# Changing a nanobody against a bacterial Roadblock/LAMTOR2 domain-containing protein

Target: MPFKAILKTLVEKTRGATGAILLDWEGEAVADFSKISDIDLPAIGAHKDIILNRTRDALTRLKGENMSPNAFIGDGVKTIGISTELAKIALSTIKEGYYLVVTMEKNKPLGMAFFESKKAIKDIEREMG

Starting nanobody (both chains are numbered sequentially): QVQLQESGGGLVQAGGSLRLSCAASGTISSFNQIGWYRQAPGKERELVAGISKRGSPKYADSVKSRFTISRDNAKNTVYLQMNSLKPEDTAVYYCAATQYGYGFKKYWGQGTQVTVSS

This is the structural model for those sequences.
Amino acid sequence: MPFKAILKTLVEKTRGATGAILLDWEGEAVADFSKISDIDLPAIGAHKDIILNRTRDALTRLKGENMSPNAFIGDGVKTIGISTELAKIALSTIKEGYYLVVTMEKNKPLGMAFFESKKAIKDIEREMG
Amino acid sequence: QVQLQESGGGLVQAGGSLRLSCAASGTISSFNQIGWYRQAPGKERELVAGISKRGSPKYADSVKSRFTISRDNAKNTVYLQMNSLKPEDTAVYYCAATQYGYGFKKYWGQGTQVTVSS
């Protein structure tokens, strides 16, 4: 299962990462890996799809356009970082409307998650074909 | 083993329309997504339209508003309606289906040629 192995490597190489999930454009899980048994990565994915779509819509309105919720190539969103009292979340877009979410301890830098995600996405895109 | 067969390609004048069909040997509702890819000579294959298990369509920016993907579960067929065709839409169009849950599996059709003349 090459995606799960890629996600495991991503999480193990990223200091402070607690889990990762690869999602399709509807927020359905393709693969996941978690160090922590209590993380519901699929549920996080479903919520993050809503956030990604709302972010895309807001950016389109700033440009004076209505963004189609069905567009997934060339929309311009690369990353979304979310910091909360409990955790940090790094979302990175992938080709063909997929996206990668990494969950982080609250006191660790999101930049490391994005840096390692960029490497993992190269492997993921190769495996997608 | 799943088989996908494209049809409906051909030669069309710029501004014209074509409808591509992708017939599947299995039940199309079992795939997590089905998409249309295209590849022009010397270029990388690109996804132009996809439709999810729940029926949500997605489009590349270059084809949105001109192309419409749909599916007919009773006929095990996915369609790509292509309107306002441009010469840059000239490519081999491939149907592909993706299934995950038991590992990531992607199935490809043989392709159908679309040629848009100016």

All structures and outcomes here are computed predictions, not laboratory measurements.

## P57I/Y59A/Y100K

Would you keep this mutant or drop it?

Prediction: Drop it; binding suffers greatly.

No reliable pose emerges. Originally, CDR2's P57 and Y59 touch target N70, and Y59 pairs backbones with target F72. CDR3's Y100 hydrogen-bonds to target D24 and covers A29 and V30. Lysine probably suits that partly hydrophobic patch poorly, though any of these changes could be responsible.

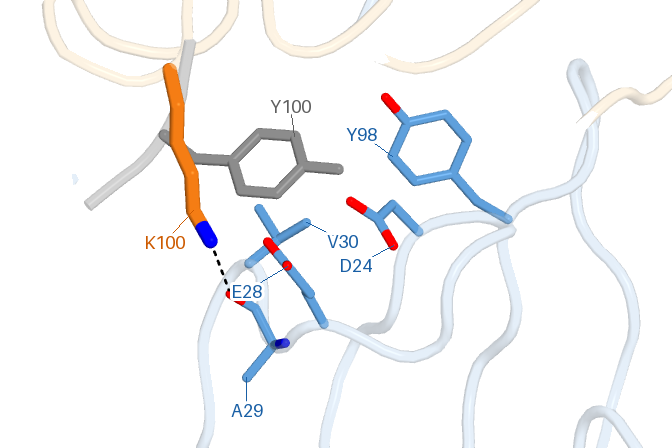
Y100K near target D24, A29 and V30, with the old side chain gray, the new orange and target residues blue. Here and below, any dashes link polar atoms that lie close in one sampled model; some don't hold up in repeat predictions, and the text doesn't count them.

## S56H/Y59W

Is this mutant a gain or a loss?

Prediction: Seemingly neither; a wash.

In CDR2, histidine preserves serine's hydrogen bond to target E26. W59 only grazes target F72, giving up the backbone bond and the N70 contact, so those appear dispensable.

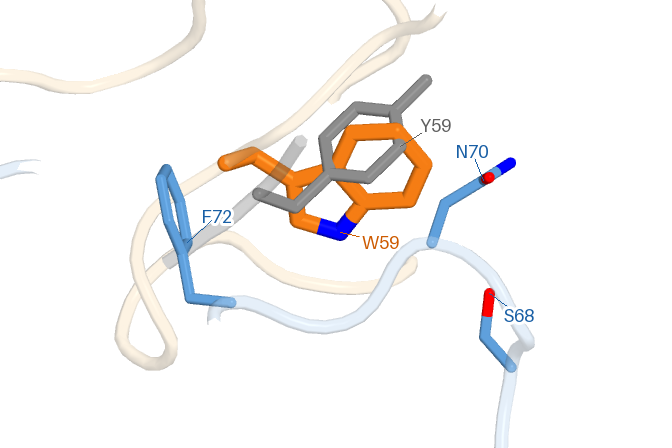
Y59W near target N70 and F72.

## Q33H

Imagine the incumbent with only this change. How would its affinity compare?

Prediction: Comparable affinity.

Histidine at this CDR1 position does glutamine's job, resting against target W25 and hydrogen-bonding to target Y98.

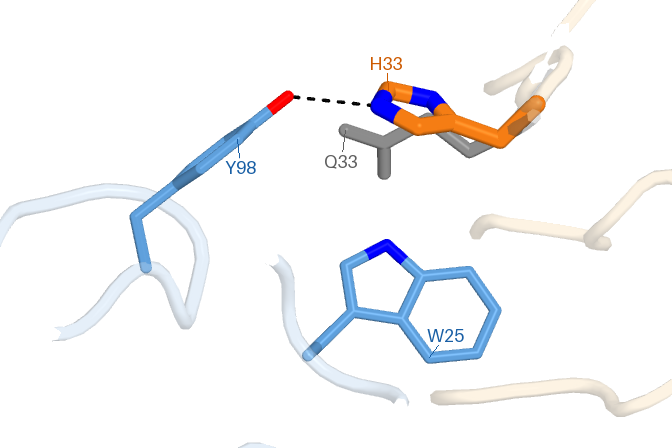
Q33H near target W25 and Y98.

## G50Y/I51V/Y100A

Should this mutant stay or go?

Prediction: It should go; binding weakens sharply.

The complex cannot be modelled confidently. CDR2's G50 and I51 originally just brush target W25, and a tyrosine at 50 may crowd it. Alanine at 100 also removes the ring covering target D24, A29 and V30. Either could explain the loss.

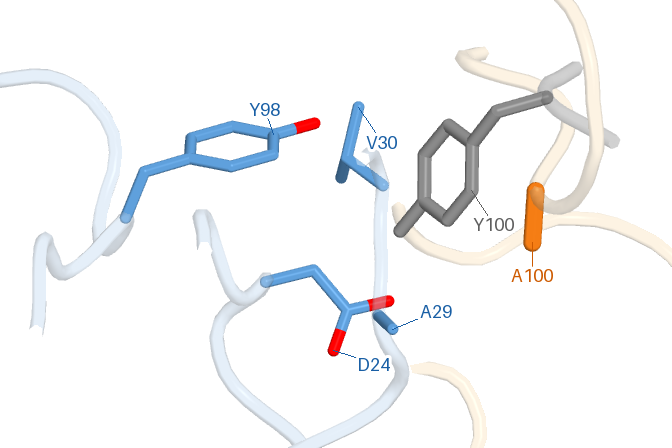
Y100A near target D24, A29 and V30.

## S52V/S56E

Do these changes help or hurt binding?

Prediction: Seemingly they hurt.

Both CDR2 serines hydrogen-bond to target E26 in the incumbent, and the mutant has no dependable pose. Valine's side chain cannot make that bond, while glutamate plausibly repels the acidic loop.

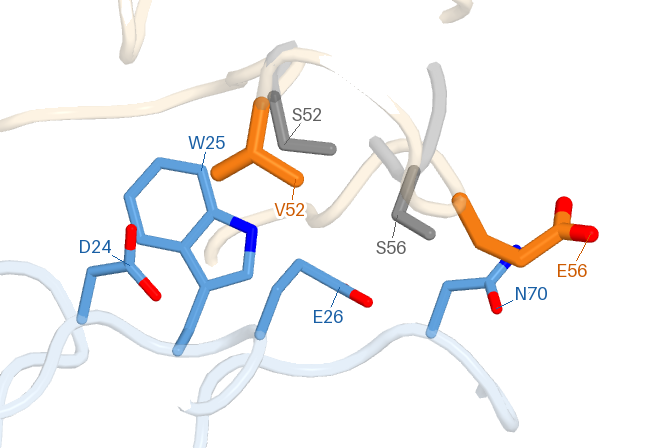
S52V/S56E near target W25 and E26.

## K106R

Suppose only this CDR3 residue differs. What happens to affinity?

Prediction: Higher affinity; this becomes the incumbent.

Arginine retains lysine's salt bridge with target E96 and adds a hydrogen bond to the backbone of target M128. Binder Y100 and F104 also gain contact with target Y98. Arginine's broad, charged tip may engage two partners more readily.

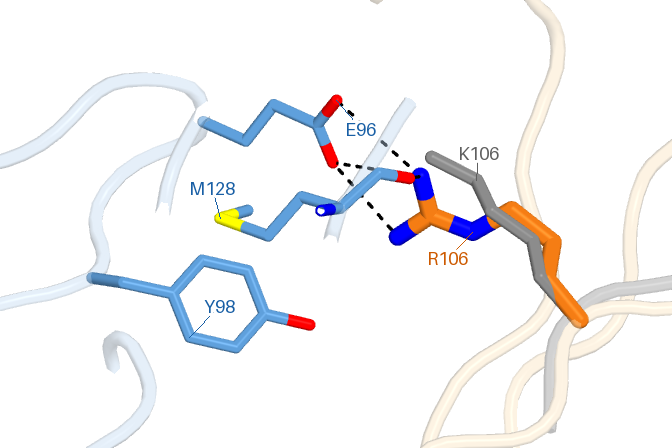
K106R near target E96, Y98 and M128.

## I51T/F104M/R106E

Would you keep or drop this combination?

Prediction: Drop it; binding falls steeply.

No trustworthy pose remains. Glutamate at 106 puts a negative charge where arginine pairs with target E96, a likely repulsion. Methionine removes CDR3's ring from target F3, Y98 and M128, while I51 has little contact to lose. Their separate effects are unknown.

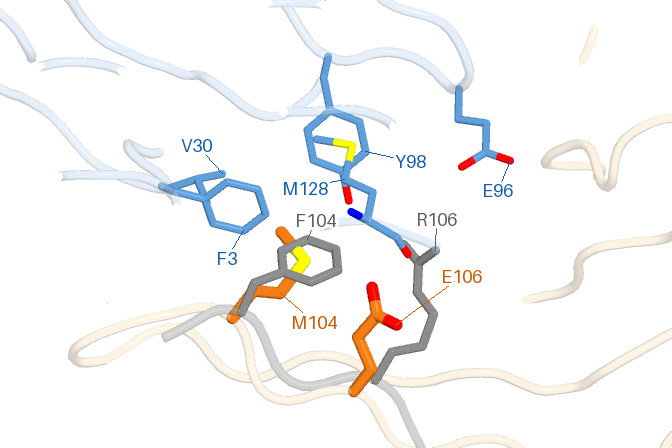
F104M/R106E near target F3, E96 and M128.

## R54K/K58M

In your view, is this CDR2 pair a gain or a loss?

Prediction: Seemingly neither.

The salt bridge from binder position 54 moves from target E26 to E28. M58 keeps lysine's contact with target W25 and adds I73 and E96, evidently without net benefit.

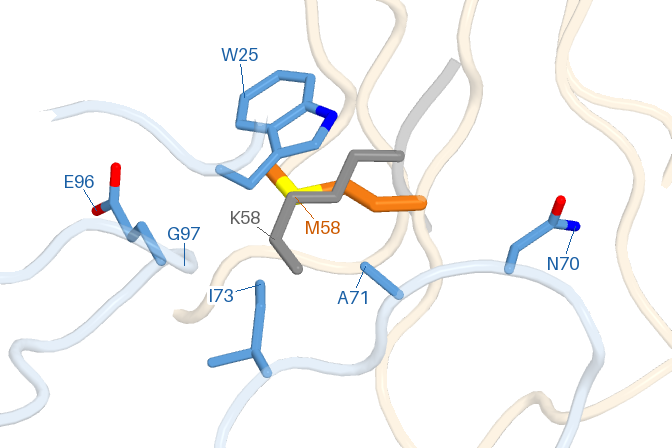
K58M near target W25, I73 and E96.

## Q33H/K58Y/Y102P

Picture the incumbent with these changes. How does affinity compare?

Prediction: Higher affinity; all three carry forward.

Where K58 meets only target W25, tyrosine's broad ring also reaches E96 and G97. H33 preserves glutamine's contacts, and CDR3 position 102 has no lasting contact before or after. Y58 is a plausible contributor, but proline might help by stiffening its loop.

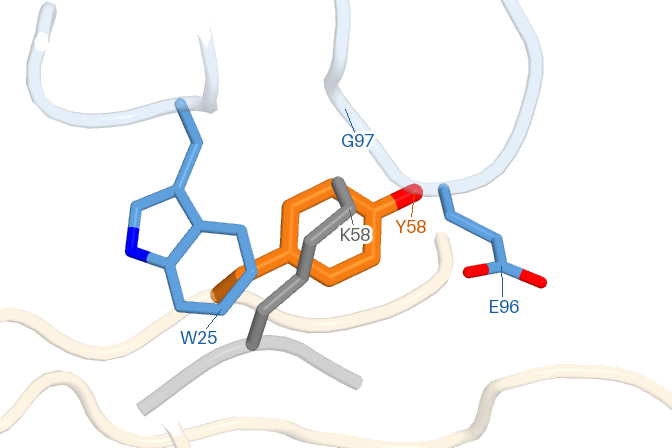
K58Y near target W25, E96 and G97.

## H33I/I34L/Q99S

Is this mutant worth keeping?

Prediction: Either way; binding hardly shifts, and the incumbent stays.

I33 still lies against target W25 but loses the hydrogen bond to Y98, suggesting that bond is optional. Binder positions 34 (CDR1) and 99 (CDR3) make no persistent target contact in either form.

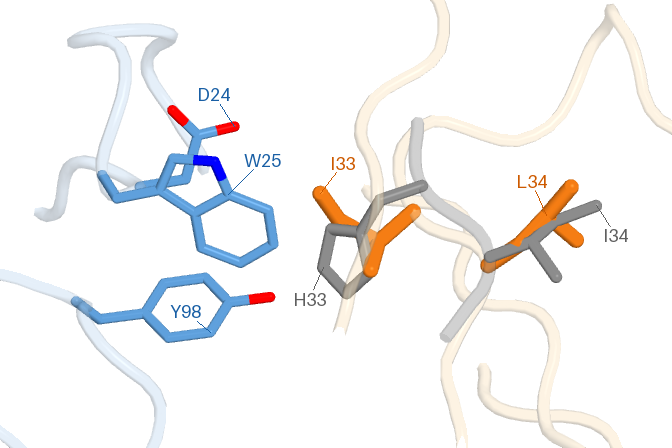
H33I/I34L near target D24, W25 and Y98.

## S56H

Would you call this change a gain or a loss?

Prediction: Seemingly a wash.

H56 retains serine's backbone hydrogen bond to target W25 and its contact with E26. It adds a hydrogen bond to E26, which perhaps only replaces one to water.

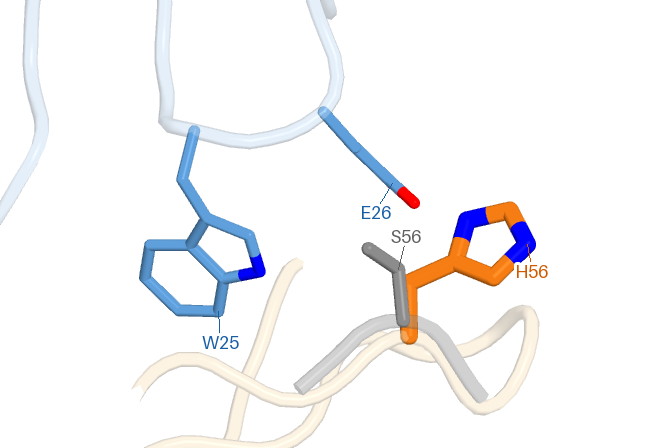
S56H near target W25 and E26.

## H33T/R54N/S56K

Imagine making these changes together. Where does affinity land?

Prediction: Roughly unchanged.

T33 keeps touching target W25 but loses the Y98 bond. N54 trades salt bridges with target E26 and E28 for a hydrogen bond to E26. K56 lies along W25 and E26, and its charge may compensate for the missing arginine.

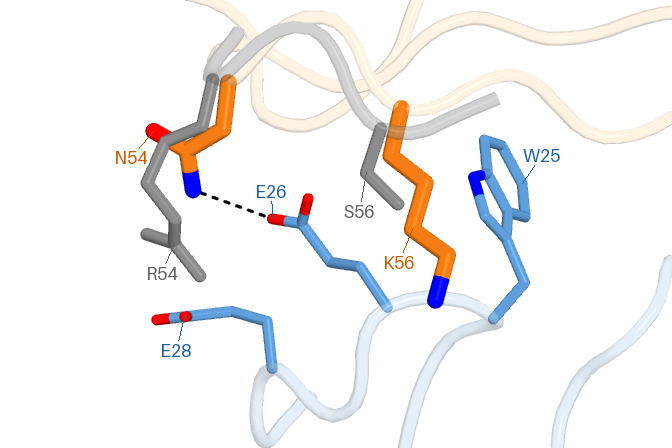
R54N/S56K near target W25, E26 and E28.

## H33Q/P57T/R106K

Would you adopt this mutant or discard it?

Prediction: Either way; binding holds level, so the incumbent remains.

Q33 matches histidine's contacts, and T57, like proline, only skims target W25. K106 keeps the salt bridge to target E96 and bonds to the M128 backbone. That bond is thus open to lysine too, and cannot fully explain arginine's earlier advantage.

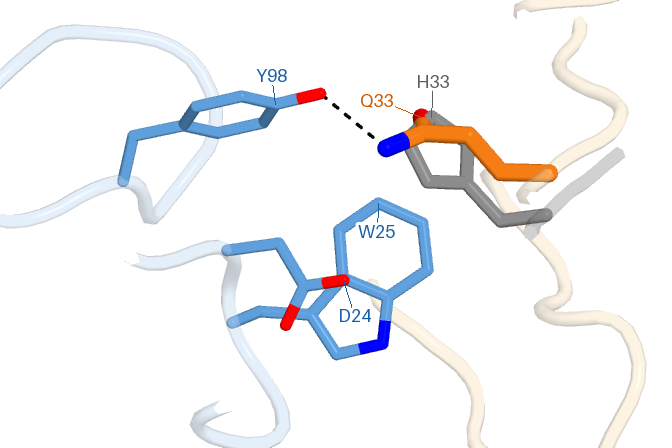
H33Q near target W25 and Y98.

## H33W/R54K/Y58T

Does binding gain or lose here?

Prediction: Seemingly a large loss.

T58 still touches target W25 but no longer reaches E96 or G97. W33 loses the bond to target Y98, and K54 bridges only to E28. Earlier mutants tolerate similar losses at 33 and 54, pointing toward tryptophan's bulk or the shortened side chain at 58.

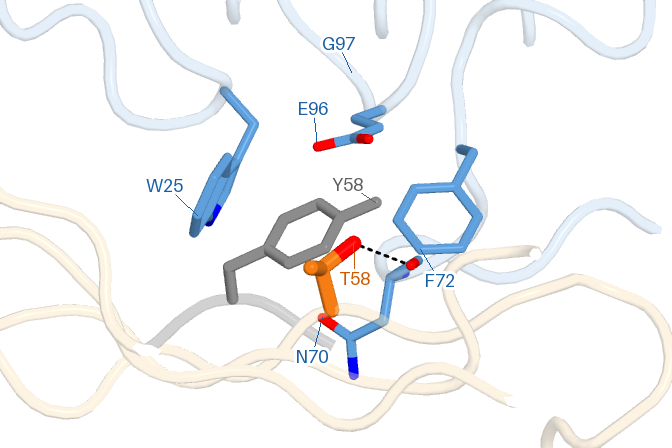
Y58T near target W25, E96 and G97.

## Y100F/G101S

Consider a version differing only in this CDR3 pair. How does its affinity compare?

Prediction: Higher affinity; it becomes the incumbent.

F100 loses tyrosine's hydrogen bond to target D24 and its Y98 contact, but still covers D24, E28 and V30. Binder H33 now bonds to D24 and nestles against D24 and Y98, perhaps using room the hydroxyl vacates. Position 101 makes no stable contact either way, though serine could influence loop shape.

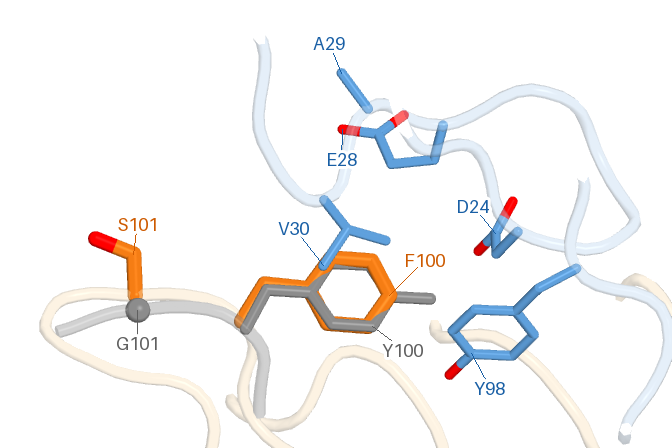
Y100F/G101S near target D24, E28, V30 and Y98.

## G50S/Y58G/R106K

Would you keep this mutant or let it go?

Prediction: Let it go; binding suffers.

S50 makes fuller contact with target W25, and K106 preserves arginine's links to target E96 and M128. Glycine at 58, however, gives up the ring spanning target W25, E96 and G97, probably the main cost.

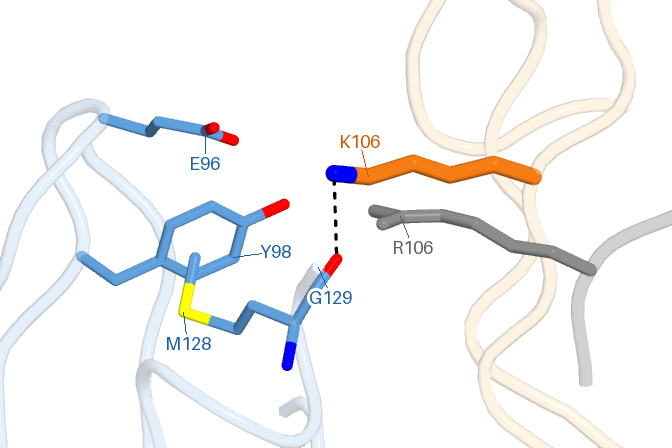
R106K near target E96 and M128.

## The resulting design

The best design carries Q33H/K58Y/Y100F/G101S/Y102P/K106R. It has a confidently modelled interface and is predicted to bind far better than the starting nanobody.

Final sequence: QVQLQESGGGLVQAGGSLRLSCAASGTISSFNHIGWYRQAPGKERELVAGISKRGSPYYADSVKSRFTISRDNAKNTVYLQMNSLKPEDTAVYYCAATQFSPGFKRYWGQGTQVTVSS

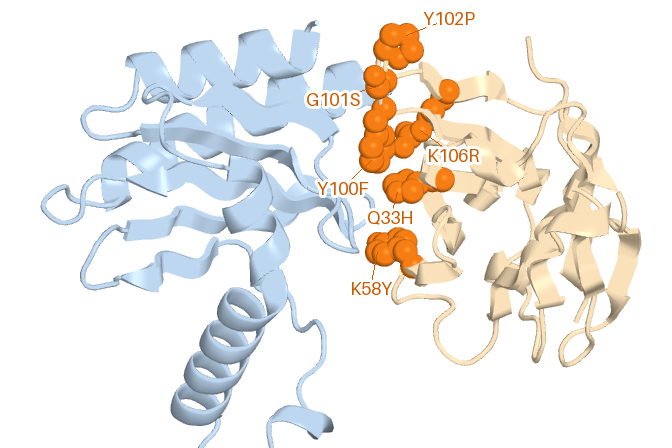
The final complex, with the target pale blue, the binder pale orange and changed side chains as orange spheres.

## What this target wants

The predictions favor aromatic rings at binder position 58, across target W25, E96 and G97, and at 100, over target D24, E28 and V30. Phenylalanine at 104 covers target F3, V30 and M128, although its contribution is never isolated.

They also favor a positive charge at 106, preferably arginine, facing target E96, which framework Y37 and L47 also contact. Around target E26 and E28, binder positions 52, 54 and 56 suit hydrogen-bond donors or positive side chains. Position 33 accepts several medium-sized residues against target W25, with histidine also bonding to D24 and Y98 in the final model.

The changes to avoid, all inferred from combined mutants, are acidic residues at 56 or 106, small residues at 58 and loss of the ring at 100. Valine at 52, methionine at 104 and large rings at 33 or 50 also warrant caution.